# Side-chain replacements in a minibinder against the repressor YtrA

The target was YtrA, a helix-turn-helix transcriptional repressor from Bacillota; the sequence used may represent one domain of the protein.

Target sequence: MKLPIRVSEESREPIYHQIESQIKALIVGGQLSPGTSLPSIRALATELGCSVITTRRAYQNLEIKGFIKTAQGKGTFVREVEDTVQKETKHKAAYDAFRKAISQAEQLGCSREEMQMIFQQLMKEGK

Starting minibinder, 76 residues: MNLYERLKERVADILFKYVNASVEEQIRQLEQFAHRVMIGGYAGAGLSEEEQKQLKQFKKVLDSEYEKLFDKLENQ

Co-folded model of the target and the binder:
Amino acid sequence: MKLPIRVSEESREPIYHQIESQIKALIVGGQLSPGTSLPSIRALATELGCSVITTRRAYQNLEIKGFIKTAQGKGTFVREVEDTVQKETKHKAAYDAFRKAISQAEQLGCSREEMQMIFQQLMKEGK
Amino acid sequence: MNLYERLKERVADILFKYVNASVEEQIRQLEQFAHRVMIGGYAGAGLSEEEQKQLKQFKKVLDSEYEKLFDKLENQ
Repeated sequence: MKLPIRVSEESREPIYHQIESQIKALIVGGQLSPGTSLPSIRALATELGCSVITTRRAYQNLEIKGFIKTAQGKGTFVREVEDTVQKETKHKAAYDAFRKAISQAEQLGCSREEMQMIFQQLMKEGK
Repeated sequence: MNLYERLKERVADILFKYVNASVEEQIRQLEQFAHRVMIGGYAGAGLSEEEQKQLKQFKKVLDSEYEKLFDKLENQ
């Protein structure tokens, strides 16, 4: 399967961390259900144009954190994540996304009042 | 200098330039260079058969350097 993720050499984050973060977001967001088969490390490395070692690291980190498991000879699969872990991961990811957006708006000179107005407008458009 | 030697020298230059940076920053810098090589000028160019072999050789050197850096990261 082909994962809907992208890596950027322009990012401040290492590529292995970008891969890890995007797969984690897909899992906690429900786009990758428990039991879903992930691409092999080599297939993903080819697709993304990065080293096999980089994709291996991302998968290792996801496995250590309980998001995926590797069955020897069978491949790598999405794990069922405990409800509390899933809720906490989702909350933290959303919080960090808003924190980054607020920081970028502040760098542009946007006031908190202006940010509130923009946010309210965006929330209305999301319907 | 052949392609393998040029790329290997570039890796050595990166690791030397960032020798005092965090291990994670060294990994980030190496990944950026490797990504440009894999999807950029060398991966899409009309490489000769000899240059293709040299690129495969280089990928092994690159993987070895990643292994060292990731081991170092785990031992911090």

The modelled site on the target comprised an N-terminal loop and the start of the following helix (V7 to H17), together with a second stretch (L48 to R57) in which a short loop joined two helices.

All structures and outcomes described here were computed, so the rankings reflect predicted interfaces and not measured affinities. Each replacement was made in the binder and compared with the working design, meaning the best variant up to that point. The first working design was the starting sequence, which could not be placed reliably on the target.

## 1. E67D

E67D, in helix 3, ranked worse than the starting design. Aspartate kept the negative charge on a side chain shorter by one methylene group. Neither version had a dependable pose, so the loss could not be traced to a contact.

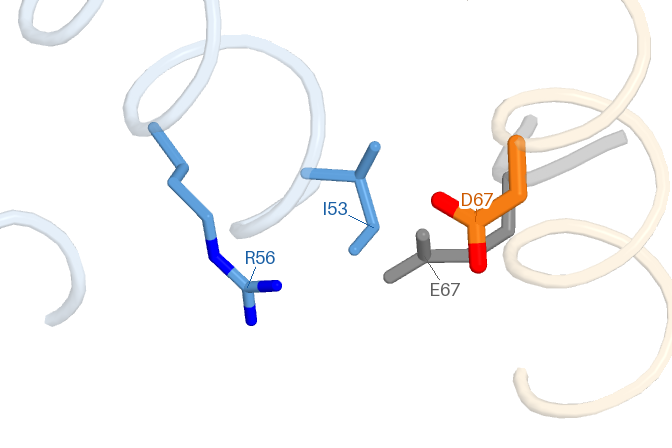
E67D near target I53 and R56, with the old side chain in gray, the new one in orange and target residues in blue. Here and below, any dashes link polar atoms that lie close in one sampled model; the text follows the consensus of the predictions, so the two can differ.

## 2. Y66W

Y66W, also in helix 3, was expected to hurt binding. Tryptophan enlarged the aromatic group and removed the hydroxyl, but with both placements uncertain, the contacts offered no explanation.

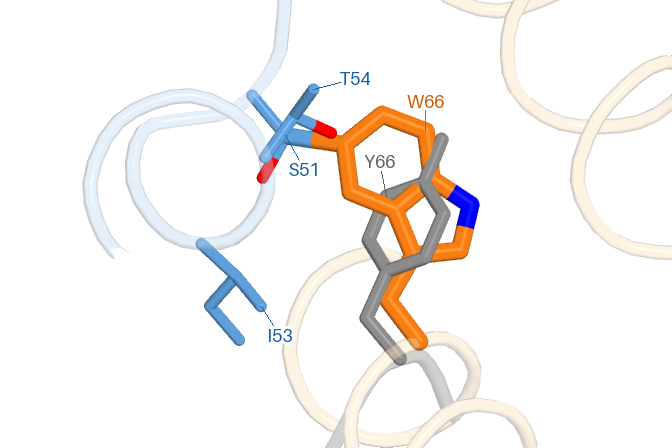
Y66W with target S51, I53 and T54.

## 3. H35Y

With H35Y in helix 2, computed binding went down. A compact imidazole, able to donate and accept hydrogen bonds, gave way to a longer phenol. No target partners could be assigned reliably to either ring.

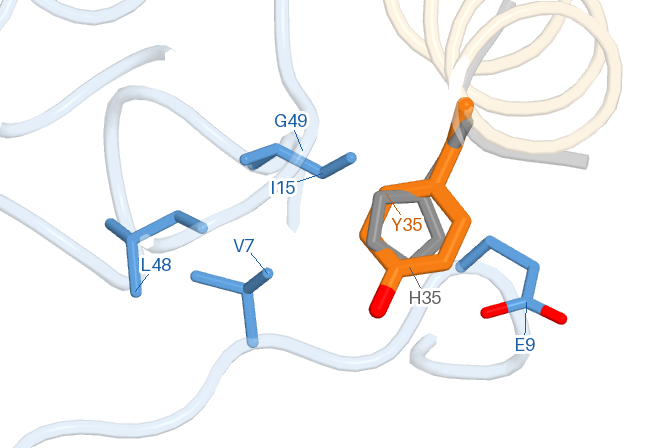
H35Y with target V7, E9, I15, L48 and G49.

## 4. E31I

E31I, in helix 2, made the design less likely to bind, by the model. Isoleucine removed both the charge and the side chain's capacity for hydrogen bonding, although the poses were too uncertain to show whether either mattered.

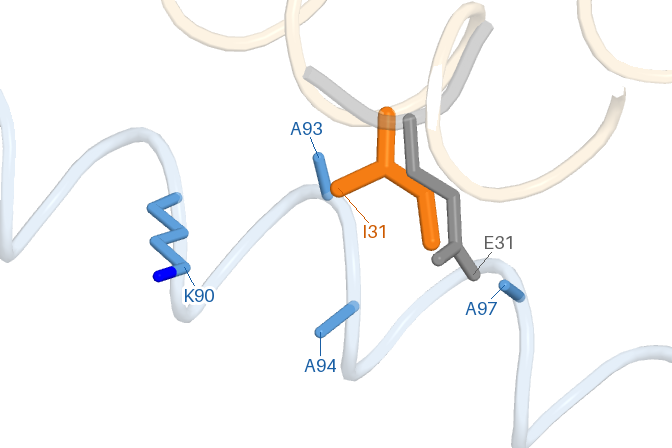
E31I, with the old binder laid onto the new pose, beside target K90, A93, A94 and A97.

## 5. M38T

The helix 2 replacement M38T was predicted to destabilize the complex. Threonine is shorter, more polar and less favorable in helices than methionine. Without a trustworthy pose, these possible causes could not be separated.

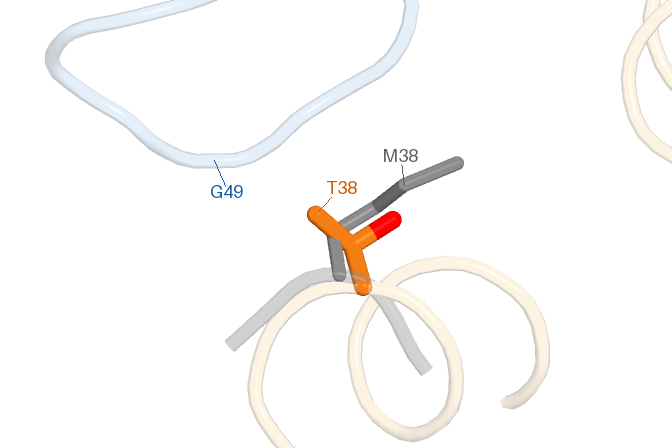
M38T beside target G49.

## 6. D63M

D63M, in helix 3, ranked below the working design. It exchanged a short acid for a long, flexible, nonpolar side chain, and neither could be positioned confidently against the target.

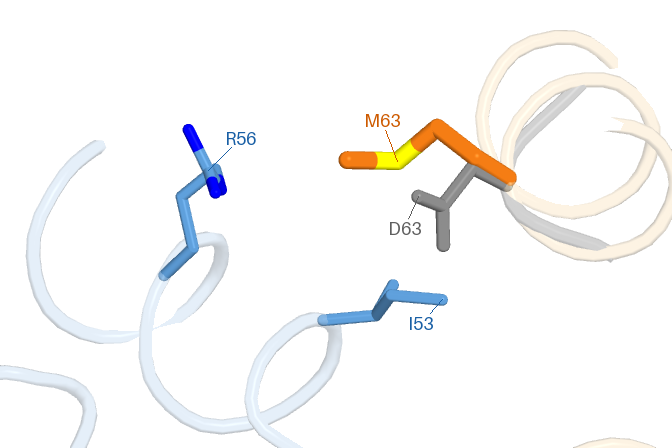
D63M, with the old binder laid onto the new pose, near target I53 and R56.

## 7. I39V

I39V, in helix 2, left computed binding about unchanged and was not retained. This variant could be placed on the target, where V39 only grazed target L48 and G49. Such marginal contact may explain why a slightly smaller branched side chain was tolerated.

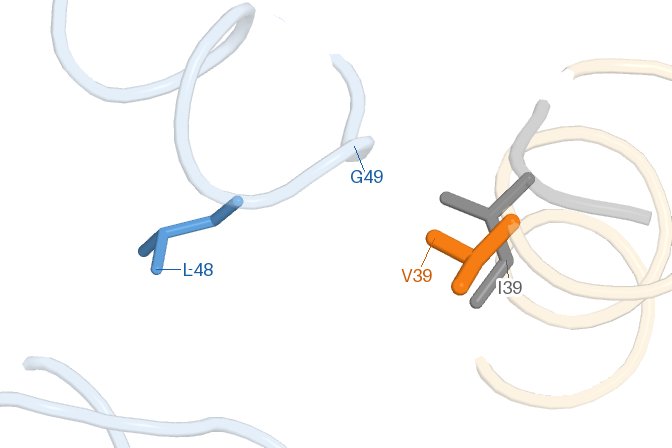
I39V with target L48 and G49.

## 8. F70T

Computed binding fell with F70T in helix 3. A broad aromatic surface became a small polar group, which would offer less area for packing, but neither pose was firm enough to confirm that reading.

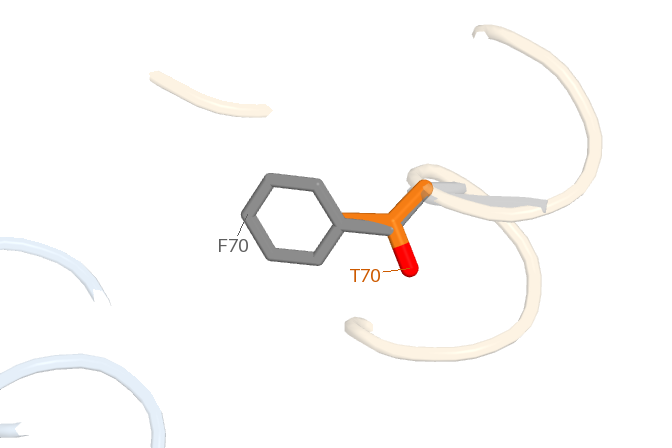
F70T, with the old binder laid onto the new pose and no target residue close enough to be drawn.

## 9. E31V

E31V, in helix 2, was expected to hurt binding. As with isoleucine in trial 4, a branched hydrocarbon displaced the carboxylate. Together the results suggested a role for the glutamate, though its contacts remained unresolved.

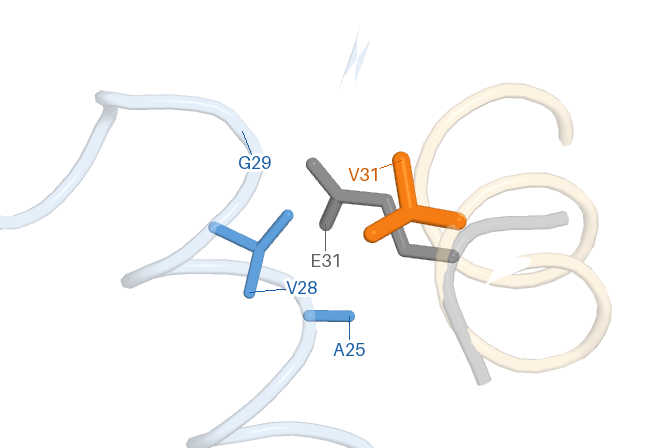
E31V, with the old binder laid onto the new pose, beside target A25, V28 and G29.

## 10. I27L

I27L, in helix 2, ranked worse. Leucine has the same size and nonpolar character as isoleucine but branches farther from the backbone. Shape may therefore have mattered, although no reliable contacts showed how.

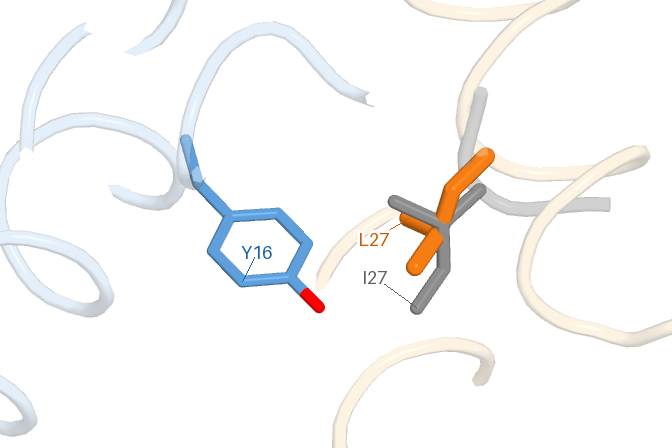
I27L beside target Y16.

## 11. E74Q

E74Q, near the end of helix 3, ranked about level with the working design and was not carried forward. Whereas the glutamate's partners had been uncertain, Q74 formed a hydrogen bond with target R57. A neutral amide could thus engage the arginine, without a clear predicted benefit.

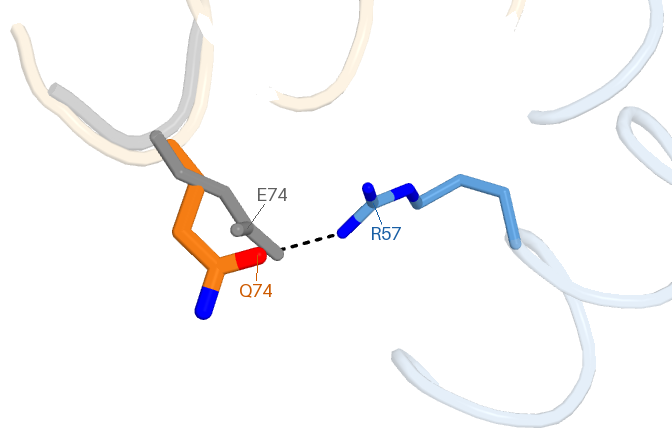
E74Q beside target R57.

## 12. R28Q

By the model, R28Q in helix 2 made binding less likely. Glutamine shortened the side chain and removed its positive charge. The binder's position was doubtful with either residue, leaving the cause open.

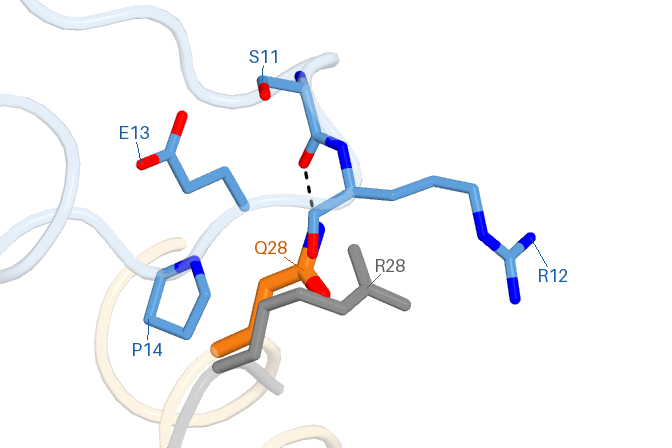
R28Q with target S11, R12, E13 and P14.

## 13. R36K

R36K, in helix 2, was predicted to destabilize the complex, and the starting sequence remained the working design. Lysine preserved the charge but lacked arginine's flat guanidinium group and its wider hydrogen-bonding capacity. No dependable contacts were available to test that explanation.

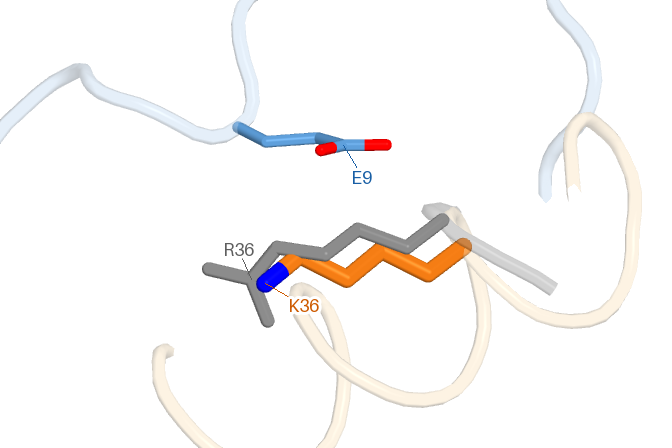
R36K beside target E9.

## 14. Q32K

Q32K, in helix 2, raised computed binding and entered the working design. The previously uncertain binder now adopted a defined pose, with K32 lying against target E9 and forming a salt bridge to target E10. A positive side chain probably complemented this acidic loop better than the neutral glutamine had.

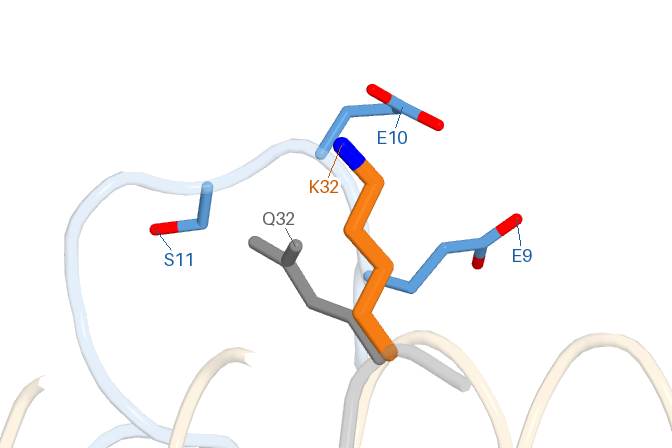
Q32K with target E9, E10 and S11.

## 15. I39F

I39F, in helix 2, ranked worse than the new working design. I39 had rested against target G49, whereas the phenylalanine variant could not be placed reliably. Since valine had been tolerated in the starting background, the ring may have been too bulky so close to the target backbone.

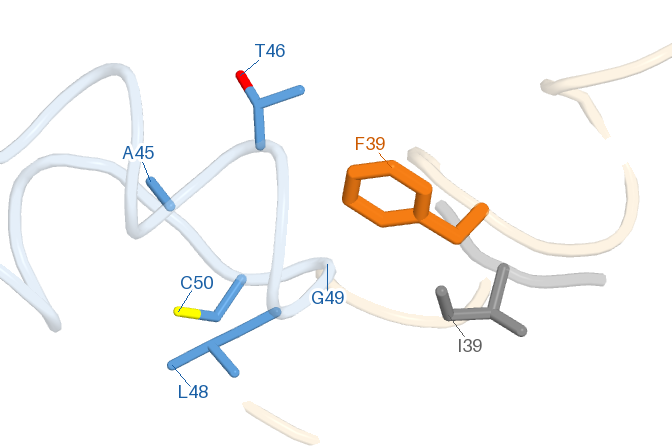
I39F with target A45, T46, L48, G49 and C50.

## 16. E31I

E31I, now made alongside K32 in helix 2, left the design far less likely to bind, by the model. E31 had packed against target P14 and I15 and formed hydrogen bonds with target T54 and the backbone of target I15 and Y16. With isoleucine, the defined pose was lost.

Backbone NH groups at the start of a helix lack their usual partners and are well suited to a carboxylate. Loss of such capping would plausibly account for this result and for the earlier ones with isoleucine and valine.

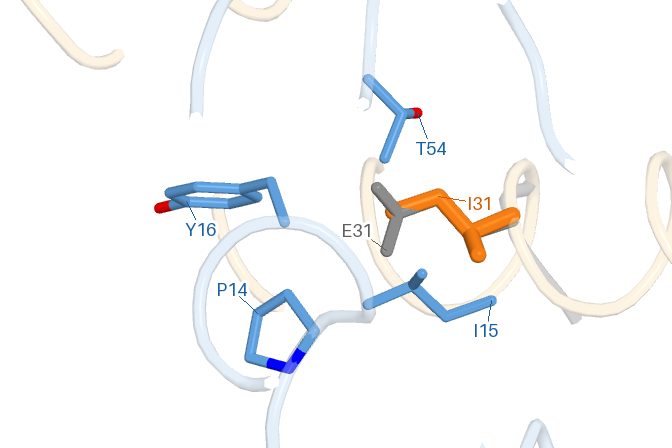
E31I, with the variant laid onto the earlier design's pose, beside target P14, I15, Y16 and T54.

## 17. E74D

With E74D in helix 3, computed binding went up sharply, and the replacement was retained. E74 had both packed against target R57 and formed a salt bridge with it; D74 kept only the salt bridge. The shorter acid may have held the charge pair with less conformational freedom to lose, an advantage that glutamine in trial 11 would not have offered. The contacts alone did not explain the size of the gain.

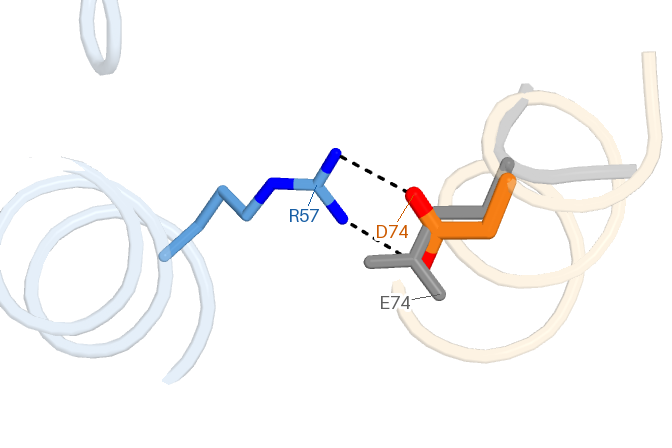
E74D beside target R57.

## 18. Y66L

Y66L, in helix 3, was predicted to stabilize the complex greatly and joined the working design. Tyrosine had contacted target S51 and I53, while leucine packed against target I53 alone.

Contacts also shifted along binder helix 2. E31 gained packing against target T54, and R36 switched its salt bridge from target E10 to E9. H35 gained a hydrogen bond to the backbone of target G49, while losing its packing on that residue and its hydrogen bond to target E9. The smaller side chain may have let the binder seat more favorably, consistent with the poorer ranking of bulky tryptophan in trial 2.

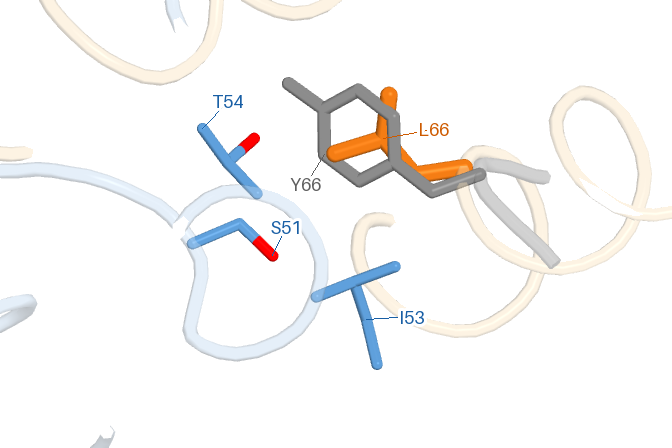
Y66L with target S51, I53 and T54.

## 19. E67W

E67W, in helix 3, was expected neither to help nor to hurt appreciably, and glutamate was kept. A salt bridge to target R56 was exchanged for tryptophan packing against target I53. The new nonpolar contact may have offset the lost charge pair, whereas aspartate in trial 1 had offered less reach and no added surface.

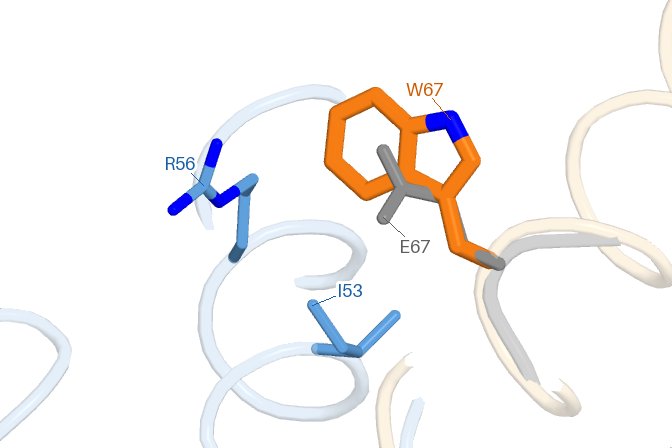
E67W with target I53 and R56.

## The final design and what the predictions favored

The best design was Q32K/Y66L/E74D, reached in trial 18. It ranked far better than the start and had a confidently predicted interface.

Final sequence: MNLYERLKERVADILFKYVNASVEEQIRQLEKFAHRVMIGGYAGAGLSEEEQKQLKQFKKVLDSELEKLFDKLDNQ

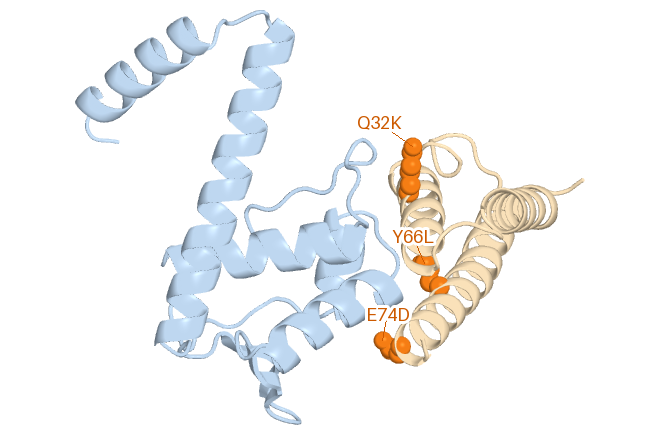
The whole final complex, with the target in pale blue, the binder in pale orange and the side chains that differ from the start as orange spheres.

On binder helix 2, the predictions favored glutamate at position 31, hydrogen-bonded to target T54 and the backbone of target I15 and Y16. Basic residues suited the acidic loop: K32 and R36 both packed against target E9, and R36 formed a salt bridge with it, although the earlier bridge from K32 to target E10 did not persist. R28 lay along target R12 to P14 and bonded to the backbone of target S11, while H35 bonded to the backbone of target L48 and G49. Nonpolar packing came from I27 against target Y16 and from M38 against target G49 to S51. E24 formed hydrogen bonds with target Y16 and H17 but was never varied.

On binder helix 3, the predictions favored nonpolar side chains around target I53, with leucine at position 66 and phenylalanine at position 70, the latter also contacting target Y16 and R57. Acids bordered this patch: D63 was hydrogen-bonded to target S51, E67 paired with target R56, and D74 paired with target R57. The preferred length depended on position, with aspartate ranking above glutamate at 74 and below it at 67, where tryptophan was also tolerated.

The predictions disfavored branched nonpolar residues at binder position 31, added aromatic bulk at 35, 39 or 66, threonine at 38 or 70, and loss of the charged residue at 28 or 63. Even the conservative I27L and R36K ranked worse. Most of these comparisons were made on the uncertainly placed starting design, so their structural causes remained tentative. The clearest change to avoid, by the model, was removing the glutamate that met the target backbone at I15 and Y16.